A tryptophan near the N terminus marks one end of the site on this target, the toxin component of a Streptomyces Fic family toxin-antitoxin system. The structures and binding outcomes described here are all computed, not measured.

Target sequence: MDLHIDVPWILQVAEIAGARDPAPDDYGIPVAAVAAHTAEILDQPVYDGPYARAAALIHILGRCRWLERSNMAVAAATGVMYLEASGIPLKPTREDAIALRDLLRDPACTTSNLAALLRSWPTAT

Starting minibinder, 63 residues: QPDSEDEEDFFRFFDLLAIGRELEETGAPPKTPRERAALRLFRFFTASARGLRDGDWFELKLQ

Co-folded model of the target and the binder:
């Protein structure tokens, strides 16, 4: 079984990591992100492991605009904080952050691409 | 308001994360509004992690 987060948690991330307290435009997007993040098919998690589960959050939150601003920042914060809570304290370089921005802007971006990128990031020991 | 502002917010998050982690690790007090914002962000991560271990927000399950 896996560590799961909920919509109120995502809204707190948006309040803290968003610039100037961005207002939500579409609450359905964080609902969809949590639904994907927690999804099971035949009692099997769709996204297995903390990196895949973080990538599922980032993929939806960073590619479907739901806040008036800061959507990419809140997506990144949600995934990084999820991994921190999972015991994986990421310490990305500027080049790592650039790679994430580029992936989020890529129409072909998949959750697998994002998970692989996150796995490549250095961690705090 | 378009993509450039969102990019600024995106990189600001990563800058604040790095600053906040360093301030927390060294115990140095924040001296600027930027450093105070960074520490606030990092302490939210820490508080969220404690809440997860205590089960306040959702069921923690081990594999």
């Amino acid at each position: 079984m896996d560590l799961h987060i909920d919509v109120p948690w995502i809204l707190q991330v948006a309040e803290i990591a968003g610039a100037r307290d961005p207002a939500p435009d579409d609450y359905g997007i964080p609902v969809a992100a949590v639904a994907a993040h927690t999804a099971e098919i035949l009692d099997q998690p769709v996204y297995d492991g903390p990196y895949a589960r973080a990538a599922a959050l980032i993929h939806i939150l960073g590619r479907c605009r739901w806040l008036e601003r800061s959507n990419m920042a809140v997506a990144a914060a949600t995934g990084v904080m999820y991994l921190e809570a999972s015991g994986i304290p990421l310490k990305p370089t500027r080049e790592d952050a650039i790679a994430l921005r580029d992936l989020l802007r890529d129409p072909a971006c998949t959750t697998s691409n994002l998970a692989a990128l996150l796995r490549s990031w250095p961690t705090a020991t | 308001q378009p993509d450039s502002e969102d990019e600024e917010d995106f990189f600001r998050f990563f800058d604040l994360l790095a600053i906040g982690r360093e301030l927390e690790e060294t115990g140095a007090p924040p001296k600027t509004p930027r450093e105070r914002a960074a520490l606030r962000l990092f302490r939210f991560f820490t508080a969220s992690a404690r809440g997860l271990r205590d089960g306040d927000w959702f069921e923690l399950k081990l594999q």

Each step modifies the best design so far. Substitutions are always in the binder, and their contact partners belong to the target.

Q: Assume Phe14Tyr and Leu52Phe are introduced. Is binding predicted to drop?

A: No, it is predicted to stay about level, and the starting design is kept. In helix 1, Tyr14 gives up nonpolar contacts with target Ala76, Leu100 and Trp121 but hydrogen bonds to the backbone of Pro92, Thr93 and Arg94. In helix 2, Phe52 trades target Ala85 for His4, Ile5 and Trp9. Gains and losses may cancel.

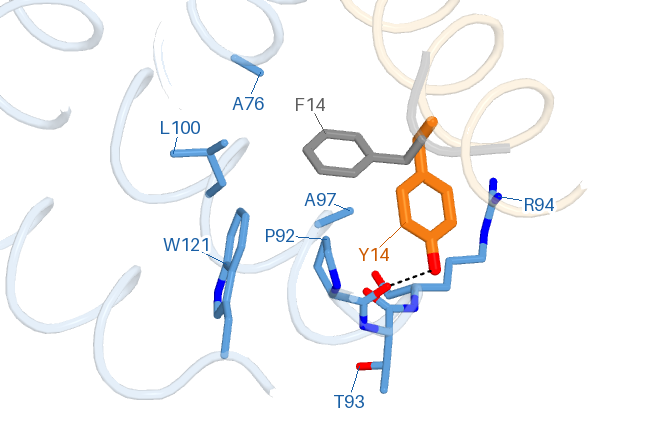
Phe14Tyr near target Pro92, Thr93 and Arg94, with the old side chain gray, the new one orange and target residues blue. The close-ups each come from a single predicted structure, whose polar contacts are dashed; the text goes by what most predictions agree on, which may be fewer bonds.

Q: Characterise the effect of Asp9Gln and Phe58Arg on binding.

A: Favourable: predicted binding improves, and both carry forward. Gln9 in helix 1 exchanges a hydrogen bond to target Ser70 for one to the Ala17 backbone. Loop residue 58, previously without a steady partner, forms a salt bridge with target Asp6. That charge pair plausibly helps, though either substitution could be responsible.

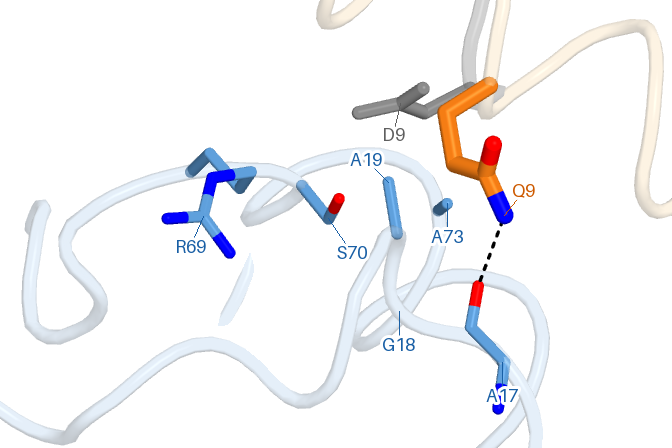
Asp9Gln beside target Ala17, Ala19 and Ser70.

Q: Are Glu7Asp and Ser48Leu bad news for binding?

A: No, the prediction is roughly neutral, and neither is kept. The shorter Asp7 in helix 1 still pairs with target Arg101 and Arg105. Leu48 in helix 2 loses serine's hydrogen bond to target Gln12 but rests against Trp9, Gln12 and Val13, perhaps an even exchange.

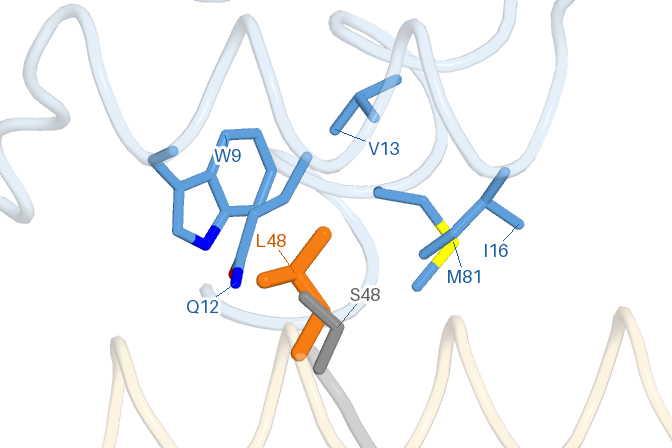
Ser48Leu beside target Trp9, Gln12 and Val13.

Q: If Phe10Ile and Phe13Tyr go in, what happens to binding?

A: Predicted binding decreases sharply, so both helix 1 substitutions are dropped. Ile10 still touches target Met72, Ala76 and Ala97 but misses Leu100 and Arg101, which the ring reaches. Tyr13 adds target Ala17 and Met81, and the binder shifts. A poorly filled pocket, the added hydroxyl or both may be responsible.

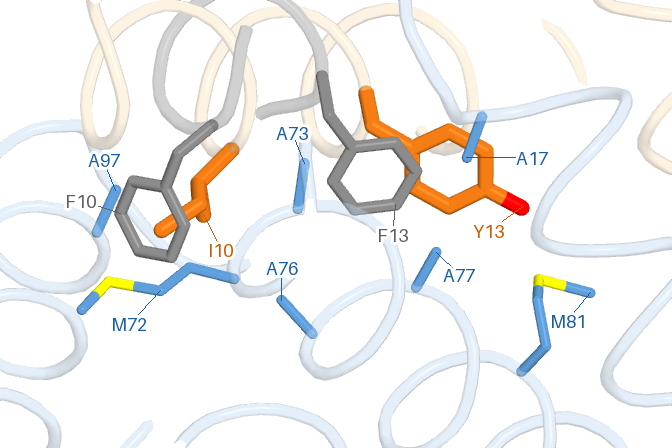
Phe10Ile and Phe13Tyr among target Met72, Ala76, Ala77 and Met81.

Q: What is the expected outcome of Phe14Ala and Glu59Leu?

A: Binding is expected to be greatly diminished, and neither is kept. Ala14 loses all of phenylalanine's packing, including target Pro92, Leu100 and Trp121, and the binder moves. Loop position 59 has no steady partner either way, making the cut to a methyl group the likelier cause.

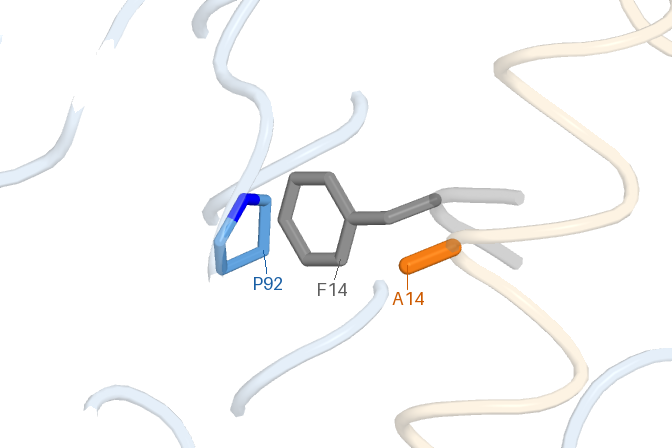
Phe14Ala near target Pro92, with the old binder overlaid on the new pose.

Q: Suppose Arg21Ala and Ser48Asp are introduced. Is binding predicted to drop?

A: Yes, it is predicted to drop, and both are discarded. Ala21 in helix 1 loses arginine's salt bridge to target Glu84 and its hydrogen bond to the Leu90 backbone. Asp48 only grazes target Trp9 and Gln12, where serine makes hydrogen bonds. Either polar loss could matter.

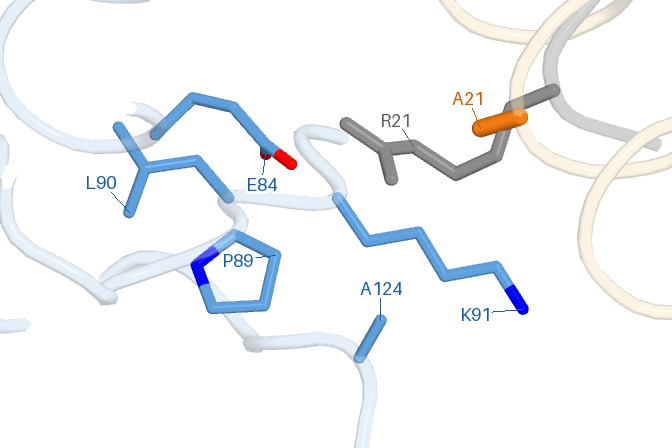
Arg21Ala near target Glu84, Leu90 and Lys91.

Q: Characterise the effect of Phe14Ile and Phe45Gln.

A: Strongly unfavourable: predicted binding suffers badly, and neither stays. Ile14 touches only target Val80 and Pro92. In helix 2, Gln45 loses target Val80 and sets a polar amide against Met81. The binder shifts, possibly because two hydrophobic contacts shrink at once.

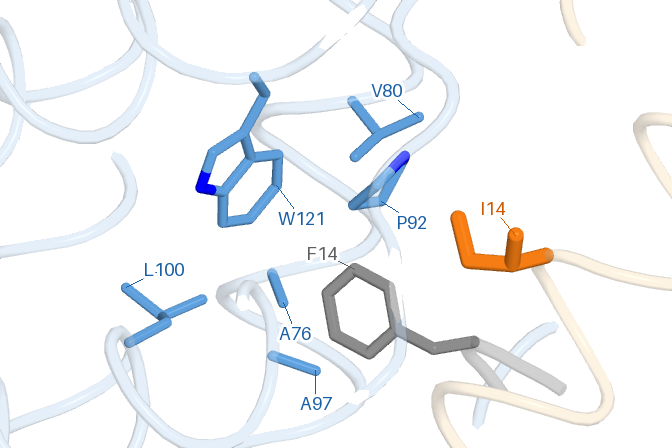
Phe14Ile among target Val80, Pro92, Leu100 and Trp121.

Q: Frankly, are Leu52Arg and Glu59Gln bad news?

A: Yes, predicted binding suffers, and the pair is dropped. Leu52 nestles against target Leu3, Ile5 and Trp9, whereas Arg52 finds no lasting contact. This nonpolar patch probably suits a charged side chain poorly. Position 59 remains off the interface.

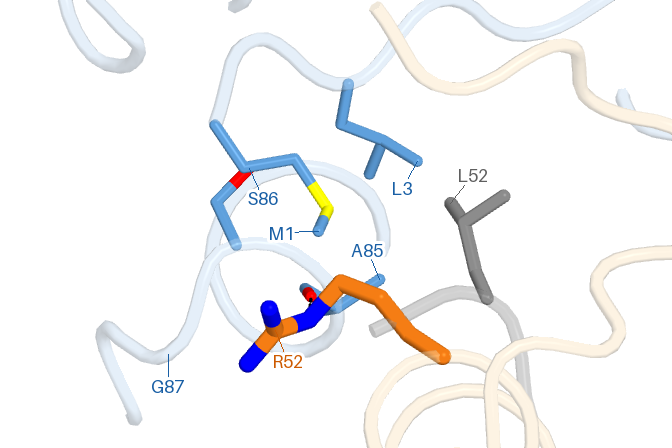
Leu52Arg near target Leu3 and Ala85, with the old binder overlaid on the new pose.

Q: What happens to binding with Glu5Leu and Glu59Gln?

A: Modelled binding decreases, so neither is kept. Leucine cannot replace the salt bridge from Glu5, in helix 1, to target Arg20, and nearby binder Gln9 loses its hold too. With position 59 again making no steady contact, the missing charge is the likelier explanation.

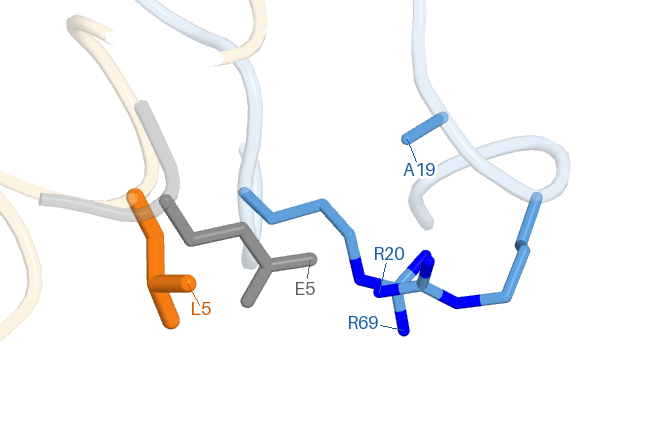
Glu5Leu near target Ala19, Arg20 and Arg69.

Q: What is the expected outcome of Gln9Asp and Phe14Val?

A: Binding is expected to improve, and both carry forward. The restored Asp9 hydrogen bonds to target Ser70 and now pairs with Arg69, while binder Asp3 engages target Arg105. Of phenylalanine's partners, Val14 keeps only target Ala97. The polar gains may outweigh that loss. A ring at 14 is evidently dispensable here, though the contacts do not settle why this design fares better than those with alanine or isoleucine.

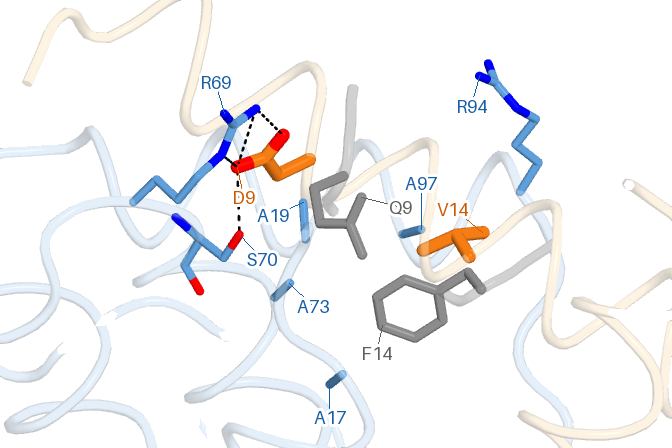
Gln9Asp and Phe14Val with target Arg69, Ser70 and Ala97.

Q: Assume Phe44Leu and Trp57Met are introduced. Is binding predicted to fall?

A: Yes, it is predicted to fall steeply, and both are rejected. Leu44 in helix 2 loses target Ile16. In the loop, the broad Trp57 ring lies against target Pro8, Trp9 and Gln12, while the slimmer Met57 holds none of them, and the binder changes position.

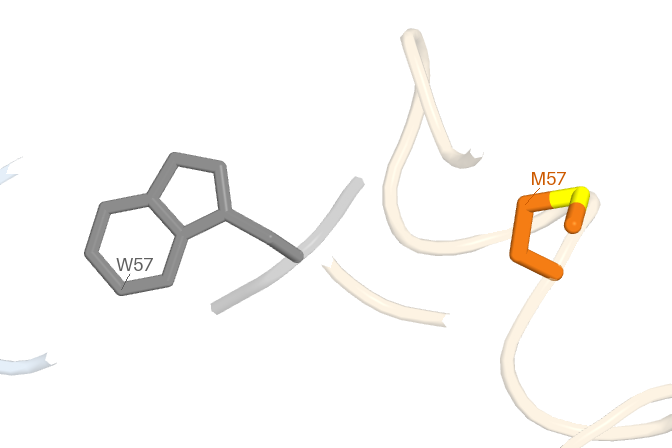
Trp57Met, with the old binder overlaid on the new pose and no target residue close enough to draw.

Q: Characterise the effect of Gln1Trp and Asp15Trp.

A: Very unfavourable: predicted binding is far weaker, and neither stays. Trp15 in helix 1 forfeits a salt bridge to target Arg94. The previously free first residue now lies against target Met72, Ala76, Ala97 and Arg101 as the binder shifts. Binder Phe10 normally uses that surface, so the two rings may compete.

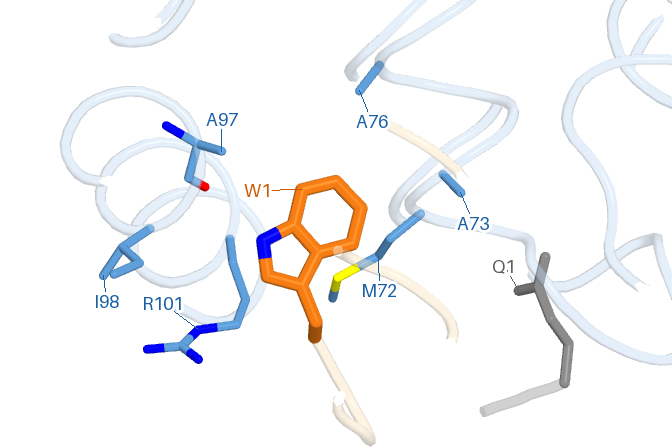
Gln1Trp against target Met72, Ala76 and Arg101, with the old binder overlaid on the new pose.

Q: Do Arg21Glu and Phe45Trp spell trouble for binding?

A: Yes, computed binding suffers, and both are dropped. Glu21 turns a packing contact with target Lys91 into a salt bridge, and Trp45 adds target Ala77 to Val80 and Met81. These gains do not explain the decline. The bulkier ring may disturb helix 2, where Ser48 loses its hydrogen bond to target Trp9.

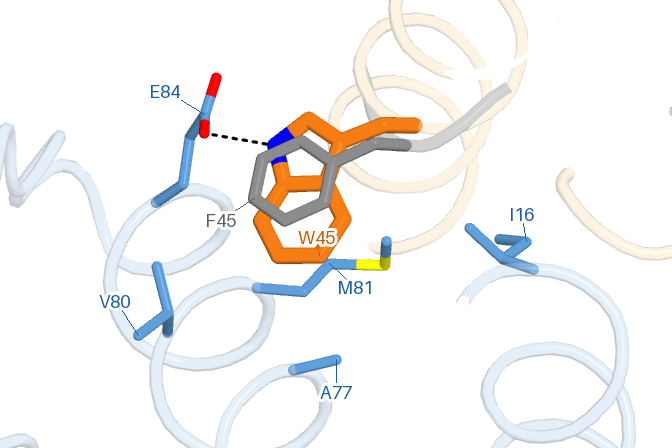
Phe45Trp beside target Ala77, Val80 and Met81.

Q: If Asp3Leu and Phe13Tyr go in, what happens to binding?

A: It is predicted to decrease, and neither is kept. Leu3, early in helix 1, loses aspartate's salt bridge and hydrogen bond to target Arg105 and merely brushes Arg101. Tyr13 retains target Ala17, Ala73 and Ala77, whose methyl groups offer its hydroxyl no partner. Both substitutions may contribute.

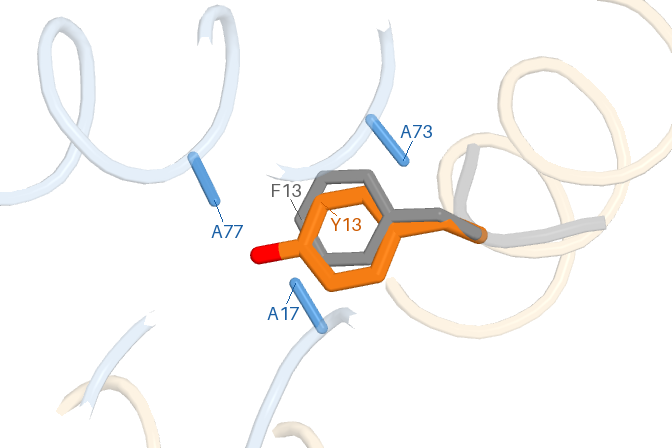
Phe13Tyr among target Ala17, Ala73 and Ala77.

Q: What is the expected outcome of Phe44Asn and Asp54Asn?

A: Improved binding is expected, and both helix 2 substitutions carry forward. Asn44 touches target Ile16 as phenylalanine does, and position 54 has no steady partner before or after, so the contacts leave the gain unexplained. Since position 44 can do without a ring, the earlier decline with Phe44Leu and Trp57Met more likely reflects losing Trp57.

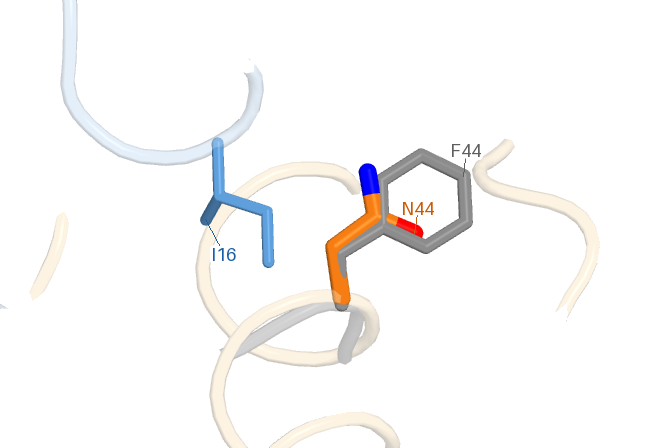
Phe44Asn beside target Ile16.

Q: Suppose Glu5Ser and Glu7Tyr are introduced. Is binding predicted to drop?

A: Yes, a drop is predicted, and neither stays. Ser5 loses the salt bridge that glutamate now makes with target Arg69. Tyr7 lies against target Met72, Arg101 and Arg105 and hydrogen bonds to Arg105, but loses both salt bridges. Neutral side chains seem a poorer match for these arginines.

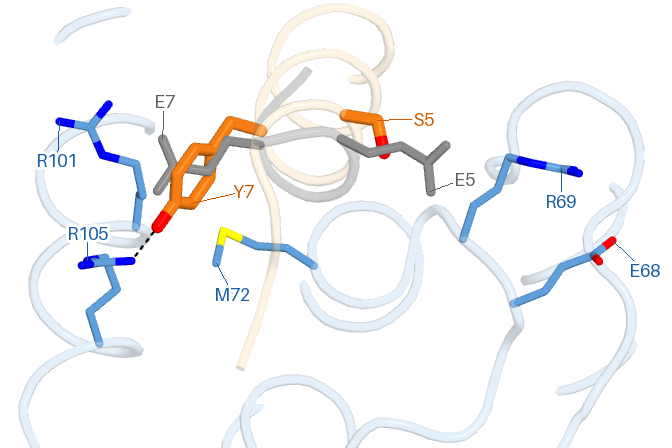
Glu7Tyr and Glu5Ser near target Arg69, Arg101 and Arg105.

The best design overall carries Phe14Val, Phe44Asn, Asp54Asn and Phe58Arg, with position 9 back to aspartate. It is predicted to bind far better than the start, and its interface is modelled with confidence.

Final sequence: QPDSEDEEDFFRFVDLLAIGRELEETGAPPKTPRERAALRLFRNFTASARGLRNGDWRELKLQ

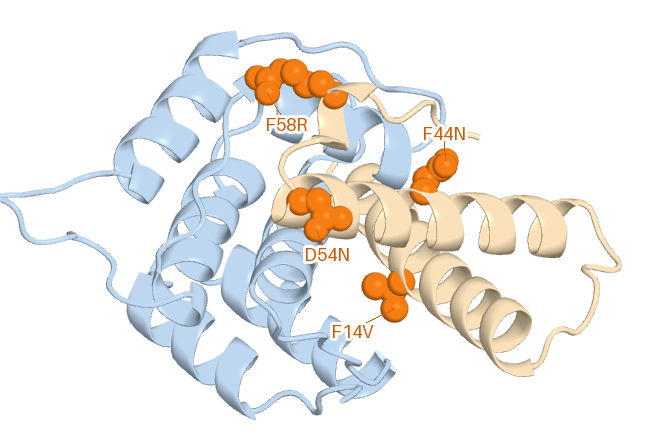
The final complex, with the target pale blue, the binder pale orange and side chains that differ from the start as orange spheres.

The predictions favour acidic side chains at binder positions 3, 5, 7, 9 and 15, facing target Arg69, Arg94, Arg101 and Arg105. These flank phenylalanines at 10, 13 and the untested 11, which cover an alanine-rich surface. Further along the binder, they favour Arg21, Phe45 on target Val80 and Met81, and Leu52 and Trp57 around target Trp9, with Arg58 opposite target Asp6. Position 48 appears to accept serine or leucine, while valine at 14 and asparagine at 44 suffice.

Because substitutions come in pairs, individual preferences remain inferences. The predictions argue against neutralising the helix 1 acids, shrinking Phe10 or Trp57, replacing Phe45 with something polar or bulkier, and placing tryptophan at 1, tyrosine at 13, alanine or isoleucine at 14, aspartate at 48 or arginine at 52.